A valine flanked by a glycine and an alanine offered a small hydrophobic knob on one loop of the target, a DUF4377 domain-containing protein from Serratia. The design was an 87-residue helical minibinder. Every structure and every shift in binding described here came from computation, and none from measurement.

Target sequence, possibly a single domain of the protein: MSQPVNKDGNHTEVLLVNSALVNCTGVAPMKCMQVRHSAQEPWGLFYTGIEGFTFEPGYNYRLKVQVTQVENPPADASSLRYTLIEQLEKNKA

Starting binder: HPSLADRLAETLIRRYRRRGLEGIARVFRRFAERHPQYAEMLDDIAEYMESLDSPEAVERFLEKLARFFAGMASPEEVREFIRLLAQ

In silico complex, binder last:
């Protein structure tokens, strides 16, 4: 998921979460959630966690999250932090 | 004044030198119990560290890890991680 330089960092949004983790490369080889903002978008890799949310494989999720700007983010890391406000849906895949 | 990332890096490396990778993994497990959103990531990182082929490679990685985690996690979470590593 690409982020523009001047994107507003303090807002709420809805994330759709895929039922499966996939292999990805963060600070090390790891497994990432797949996330999108709508059914019209391709799945994107999600390299961080969502505070307050524990991913359980086998379920598709719709989450309402608070997004907060990270102070002085590393060059290759997400500039945003995510906190669960509400789990709107949890559907067995 | 050292940043939280610098403090975390120093603490990780000091613990590695004293307790090895097992010592790091124990803290990862304790931290993940309280912060389950990081559990899978910390398991993957612990496994990756086992694949590194020298103490110098581990220490270089721990410096990267500190920057990565300090940039991703809240300052409170980073301070808690530091406290657990220092025990």
């Amino acid at each position: 998921m690409s982020q523009p330089v001047n994107k507003d960092g303090n807002h709420t949004e809805v994330l759709l979460v895929n039922s499966a983790l996939v292999n990805c490369t963060g600070v090390a080889p790891m497994k990432c959630m797949q996330v999108r903002h709508s059914a019209q978008e391709p799945w994107g890799l999600f390299y961080t966690g969502i505070e307050g949310f524990t991913f359980e494989p086998g379920y598709n999720y719709r989450l309402k999250v608070q997004v907060t700007q990270v102070e002085n983010p590393p060059a290759d890391a997400s500039s945003l932090r995510y906190t669960l406000i509400e789990q709107l849906e949890k559907n067995k895949a | 004044h050292p940043s939280l990332a610098d403090r975390l890096a120093e603490t990780l490396i000091r613990r590695y030198r004293r307790r090895g990778l097992e010592g790091i993994a124990r803290v990862f497990r304790r931290f993940a119990e309280r912060h389950p959103q990081y559990a899978e990531m910390l398991d993957d990182i612990a496994e990756y560290m086992e694949s590194l082929d020298s103490p110098e490679a581990v220490e270089r990685f721990l410096e990267k890890l500190a920057r990565f985690f300090a940039g991703m996690a809240s300052p409170e979470e980073v301070r808690e991680f530091i406290r657990l590593l220092a025990q």

That valine was target V27. In the starting model it met binder I45 from helix 3 and F61 and F68 from helix 4. Helix 3 also ran along the target strand holding P29, M30 and K31, while binder Q37 and E77 lay near target E51. Each round applied its substitutions to the baseline, the best design up to that point, and was compared with it. All substituted positions refer to the binder.

## Round 1: positions 65 and 73

L to F at position 65, with A to I at position 73, gave a poorer predicted binder. L65 in helix 4 had grazed target V27, and the backbone of loop residue A73 had hydrogen-bonded to target R81. The variant could not be placed reliably on the target, so the contacts did not reveal which larger side chain was responsible.

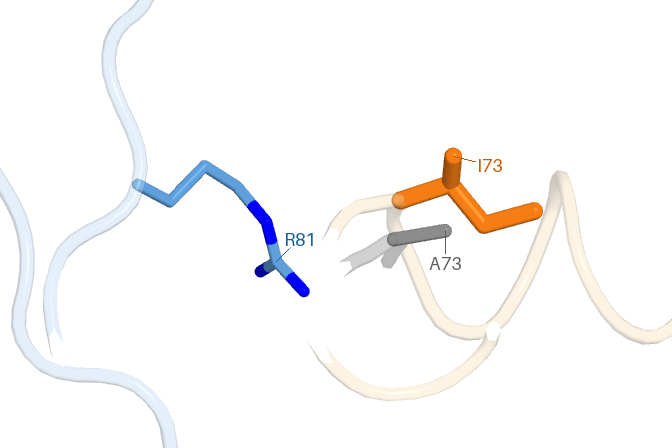
A to I at position 73 near target R81, with the old side chain in gray, the new one in orange and target residues in blue. Here and below, any dashes link polar atoms that lie close in one sampled model; the discussion ignores those that don't recur across predictions.

## Round 2: position 45

With I to R at position 45, computed binding went down. I45 in helix 3 had rested against target V27, and the arginine variant had no dependable binding mode. A long, charged side chain was probably a poor partner for the nonpolar valine.

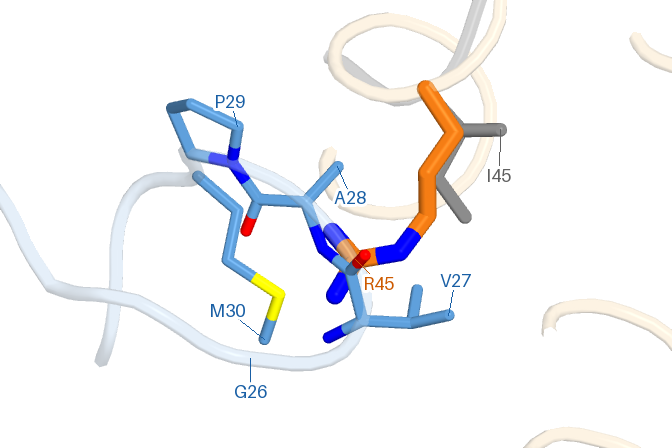
I to R at position 45, with the variant overlaid on the earlier design's pose, beside target residues G26 to M30.

## Round 3: positions 2 and 40

P to M at position 2 and E to I at position 40 were together predicted to stabilize the complex greatly. Position 2, in a loop, made no lasting target contact in either form. In helix 3, E40 had lain against target K31, whereas I40 met target L21; binder Q37 also gained contact with target G49. The isoleucine-leucine pairing was a plausible source of the gain, though neither substitution was tested alone. Both entered the baseline.

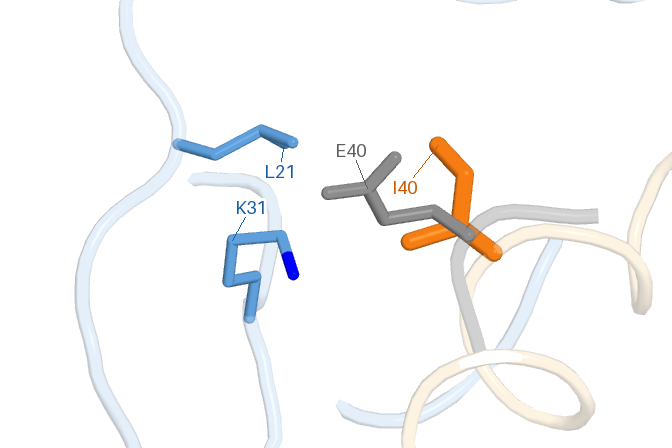
E to I at position 40, with target L21 and K31.

## Round 4: position 68

F to W at position 68 ranked better. Both rings touched target V27 from helix 4, but with tryptophan present, binder K64 also reached V27 and binder M41 met target T48. The broader ring may have filled the space beside the valine more completely and settled its neighbours. W68 was carried forward.

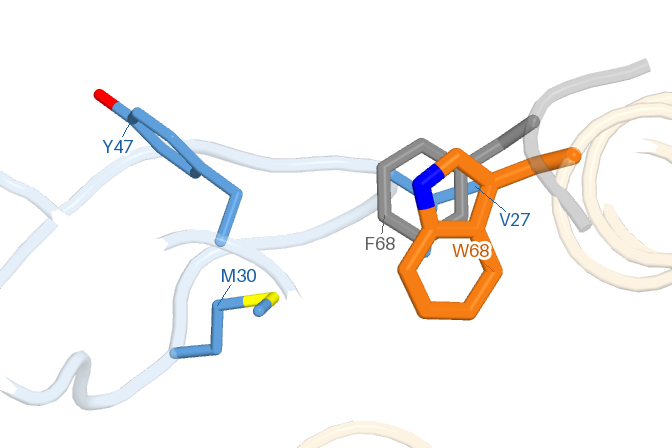
F to W at position 68, with target V27, M30 and Y47.

## Round 5: positions 44 and 68

Combining D to W at position 44 with W to L at position 68 was predicted to be strongly deleterious. In the baseline, D44 in helix 3 lay against target M30, hydrogen-bonded to the backbone of target K31 and formed a salt bridge with its side chain. Tryptophan could not supply that charge, and leucine offered target V27 less surface than W68. No reliable complex emerged, and either substitution could have been the cause.

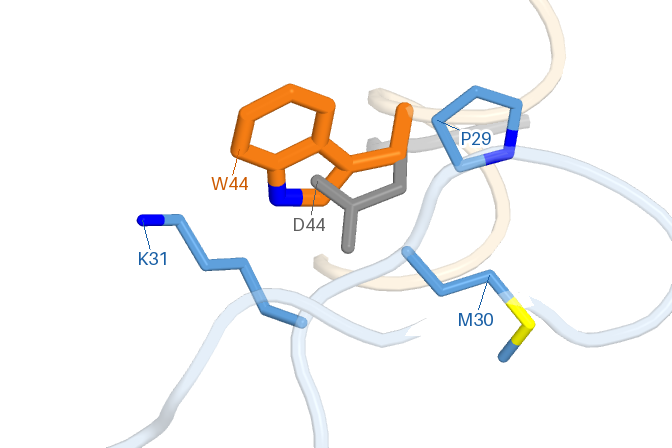
D to W at position 44, with target P29, M30 and K31.

## Round 6: positions 61 and 64

Computed binding fell sharply with F to G at position 61 and K to E at position 64. F61 had covered target V27 and A28, but glycine kept no consistent contact. E64 only brushed V27, where K64 had leaned on it. Together these helix 4 substitutions appeared to uncover the target loop, and glycine may also have weakened the helix.

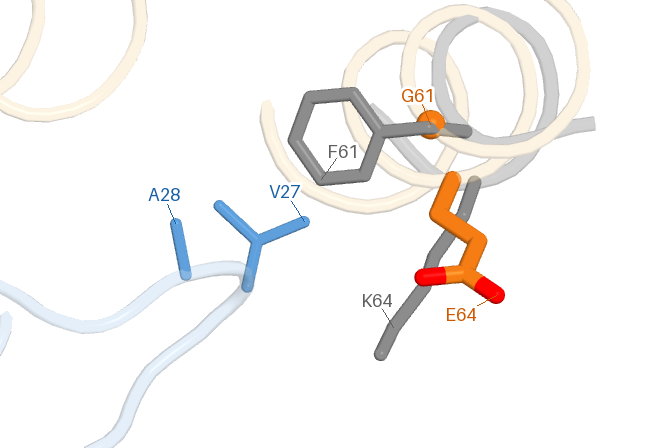
F to G at position 61 and K to E at position 64, with target V27 and A28.

## Round 7: positions 48 and 73

Y to R at position 48, paired with A to G at position 73, ranked far worse. Binder Y48 in helix 3 had lain over target A28 and P29, while A73 by then made only marginal contact with target R81. The variant's placement was uncertain. Aromatic rings commonly stack well on proline, which made the lost tyrosine the likelier, though unproven, cause.

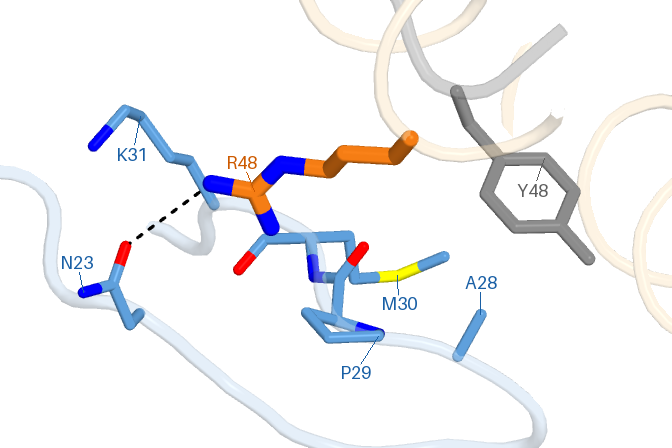
Y to R at position 48, with target N23 and A28 to K31.

## Round 8: positions 37 and 74

Q to R at position 37 and S to P at position 74 made a much poorer predicted binder. From helix 3, R37 touched target G49, I50 and E51 just as Q37 had, with no salt bridge to the glutamate. Binder P74, in a loop, sat more fully against target R81 than the serine had, while binder M41 lost target T48. These modest shifts did not explain so large a drop.

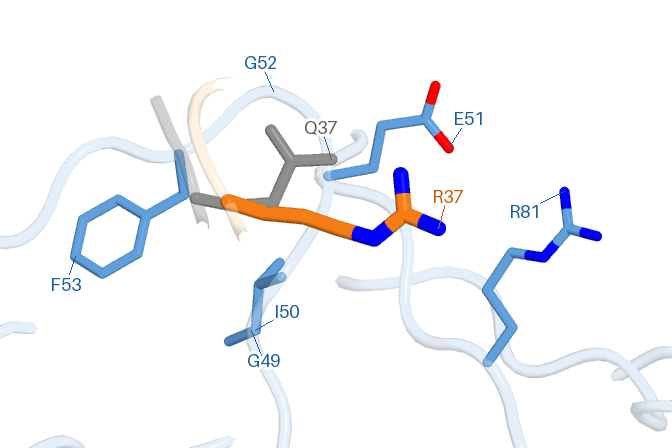
Q to R at position 37, with target G49 to F53 and R81.

## Round 9: positions 61 and 64

F to V at position 61 with K to L at position 64 was predicted to destabilize the complex severely. Both original residues had contacted target V27, and F61 had also reached target A28. The variant found no trustworthy pose. Both replacements were hydrophobic, so reach and shape probably mattered as well as nonpolar character.

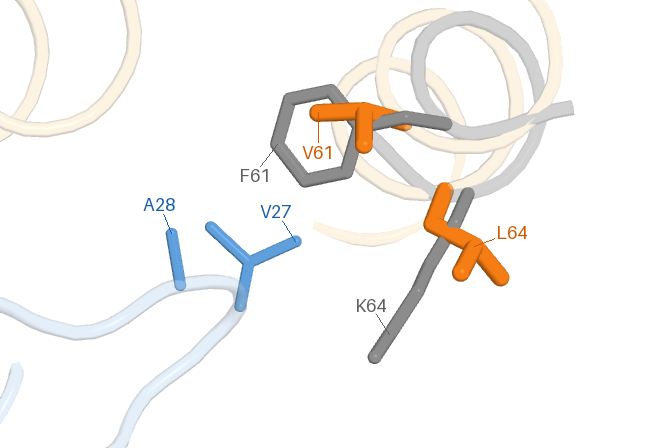
F to V at position 61 and K to L at position 64, with the variant overlaid on the earlier design's pose, beside target V27 and A28.

## Round 10: position 44

After D to E at position 44, computed binding went down steeply. E44 still touched target M30 but lost both the backbone hydrogen bond and the salt bridge to target K31. The charge was unchanged, so the extra methylene had probably carried the carboxylate out of position.

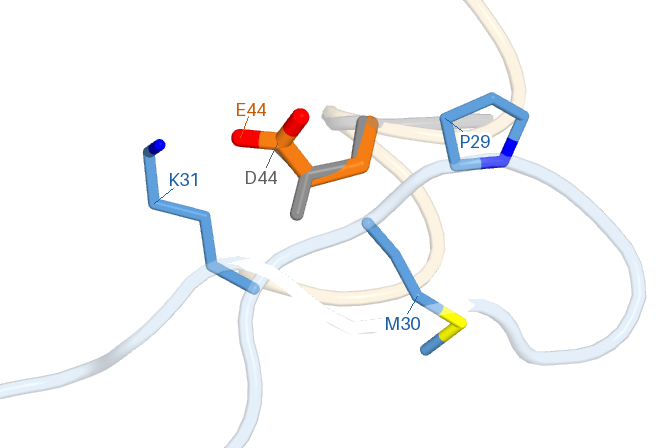
D to E at position 44, with target P29, M30 and K31.

## Round 11: position 37

Q to T at position 37 ranked worse. Threonine kept contact with target G49 and I50, gave up target E51, and hydrogen-bonded to the backbone of target I50 and F53. Binder P36 also came against target T54. The new contacts looked favorable and did not account for the decline.

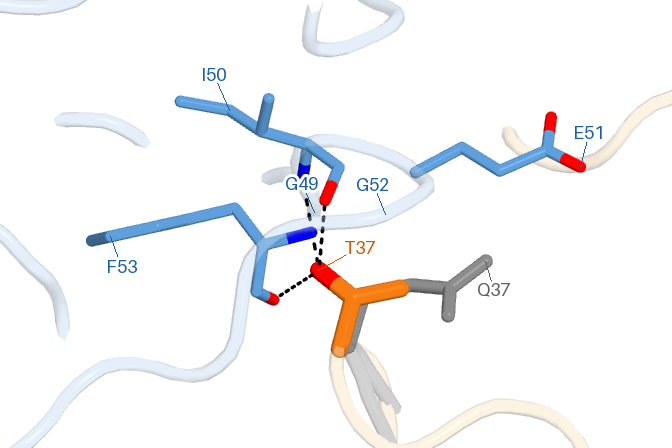
Q to T at position 37, with target G49 to F53.

## Round 12: positions 37 and 68

The pair of Q to E at position 37 and W to H at position 68 was predicted to be highly deleterious. E37 kept the glutamine's contacts but brought a negative charge close to target E51. H68 still touched target V27, with a smaller, more polar ring. Binder M41 lost target T48, although binder E77 gained a salt bridge to target R81. Repulsion and reduced hydrophobic cover could both have contributed.

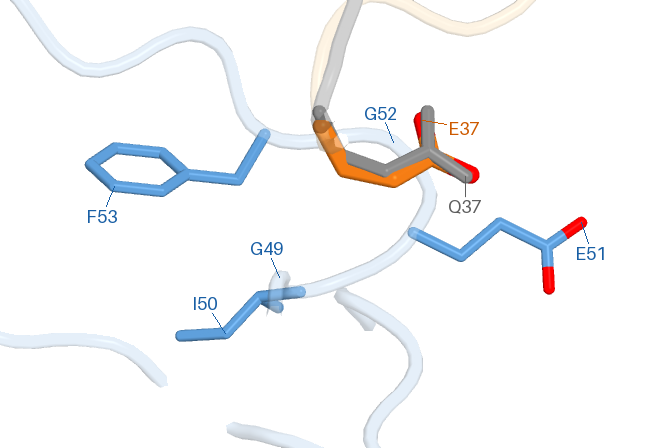
Q to E at position 37, with target G49 to F53.

## Round 13: positions 41 and 61

M to F at position 41 and F to R at position 61 produced a far poorer predicted binder. F41 in helix 3 kept target T48 and added target M30. R61 hydrogen-bonded to the backbone of target V27, but lost the phenylalanine's nonpolar contact with V27 and A28. Binder I45 and K64 also left V27, and Q37 left target G49, while P36 gained target T54. The new contacts apparently could not offset the loosened hold on the valine.

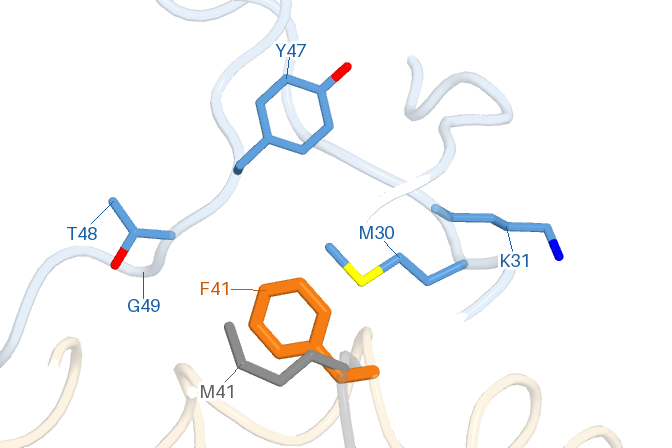
M to F at position 41, with target M30, K31 and Y47 to G49.

## Round 14: position 68

W to M at position 68 was predicted to destabilize the complex substantially. Methionine still reached target V27, but binder M41 slipped off target T48. Touching the valine was therefore not enough, and a flexible chain probably could not replace the broad, rigid tryptophan ring.

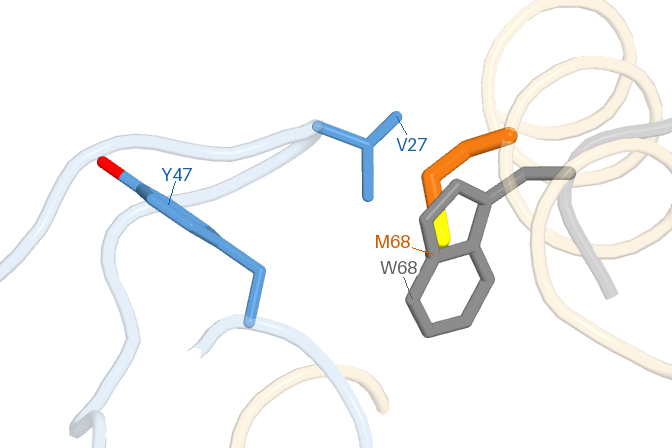
W to M at position 68, with target V27 and Y47.

## Round 15: positions 64 and 68

K to F at position 64, together with W to H at position 68, ranked much worse. Both new rings touched target V27, as their predecessors had, and binder M41 again lost target T48. The result fitted a preference for tryptophan at 68 but left the effect of F64 unresolved.

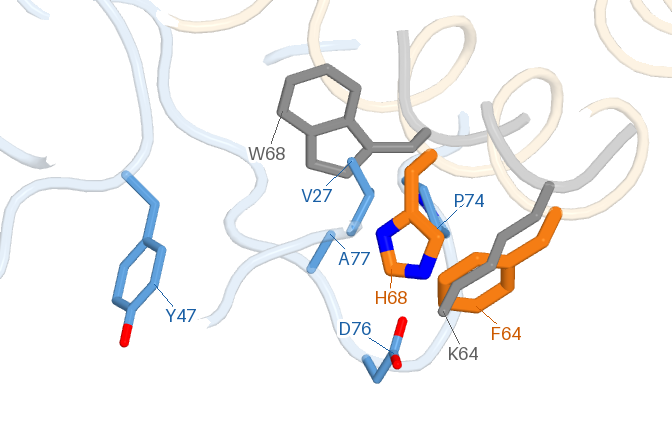
K to F at position 64 and W to H at position 68, with target V27, Y47, P74, D76 and A77.

## Round 16: positions 36 and 71

Computed binding went down with P to H at position 36 and G to L at position 71. In helix 3, histidine only skimmed target T54, like the proline before it. G71 in helix 4 had lightly touched target P74 and S79, whereas leucine made no persistent contact. Such peripheral changes offered no clear explanation.

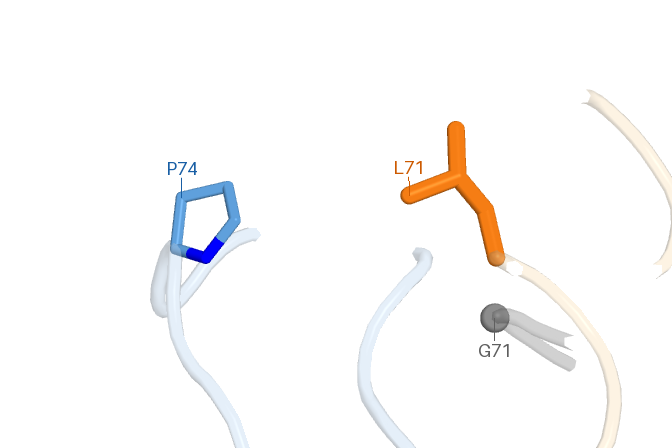
G to L at position 71, with target P74.

## Round 17: positions 44 and 72

D to V at position 44 plus M to Y at position 72 was predicted to be very deleterious. Valine had no side-chain group to reproduce the aspartate's bonds to target K31, and M72 in helix 4 had rested on target T48. The complex could not be modelled with confidence. Losing D44 may have been enough, as in round 10, so tyrosine's own effect remained unknown.

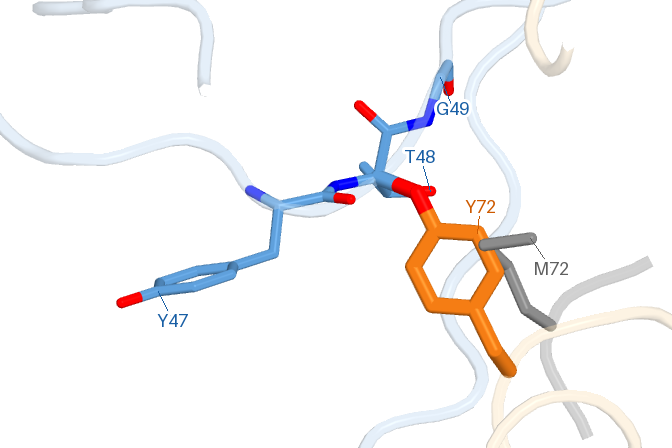
M to Y at position 72, with target Y47, T48 and G49.

## Round 18: positions 37 and 77

Q to T at position 37 with E to V at position 77 was predicted to be beneficial. T37 traded the glutamine's contacts with target G49, I50 and E51 for hydrogen bonds to the backbone of target G52 and F53. In helix 5, E77 had held a like charge near target E51, which V77 merely brushed. Binder Y38 gained a hydrogen bond to E51, binder P36 met target T54, and binder R67 met target P74, while M41 lost target T48.

Because T37 alone had ranked worse against the same baseline, V77 made the difference in this pairing, probably by removing repulsion from E51. V77 was never tested without T37. Both were kept.

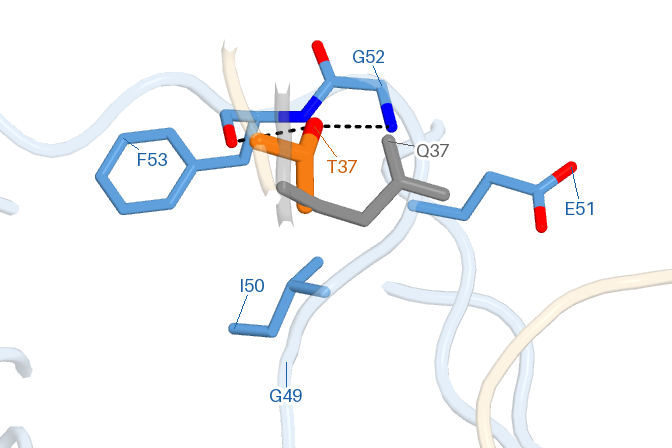
Q to T at position 37, with target G49 to F53.

## The resulting design

The round 18 design was the best overall. It carried M2, T37, I40, W68 and V77, had a confidently modelled interface, and was a far better predicted binder than the start.

Final binder: HMSLADRLAETLIRRYRRRGLEGIARVFRRFAERHPTYAIMLDDIAEYMESLDSPEAVERFLEKLARWFAGMASPEVVREFIRLLAQ

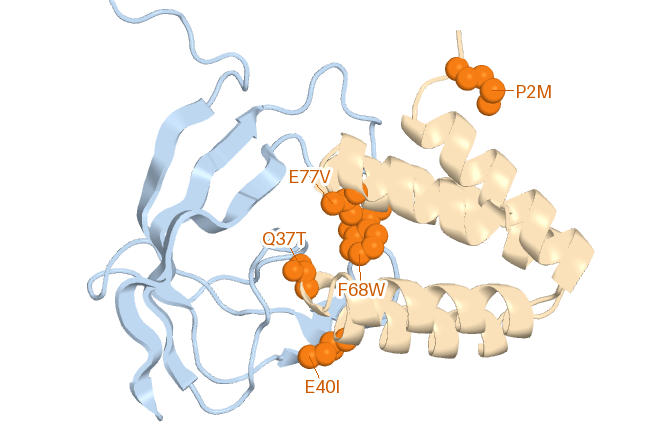
The whole final complex, with the target in pale blue, the binder in pale orange and side chains that differ from the start as orange spheres.

## What the predictions favored

The predictions favored close, largely nonpolar cover for target V27, supplied by binder I45, F61, W68 and K64, the last also hydrogen-bonding to its backbone. At position 68, tryptophan outranked phenylalanine, and both smaller rings and aliphatic chains appeared only in lower-ranked designs. Binder Y48 extended the cover over target A28 and P29, with I40 against target L21, M41 against target M30, and M72 against target T48 and G49.

The clearest polar preference was aspartate at position 44, whose short reach suited both the backbone and the charge of target K31. Near target E51, the predictions favored uncharged residues: T37 together with V77, alongside hydrogen bonds from binder Y38 and S74. At the edge of the final interface, binder R67 formed a salt bridge with target D76, and the backbone of binder A73 bonded to target R81.

The changes to avoid, by these predictions, were arginine at position 45, shrinking W68, and replacing D44, even with glutamate. Evidence from paired substitutions also argued against giving up the rings at positions 48 and 61 or placing negative charge beside target E51.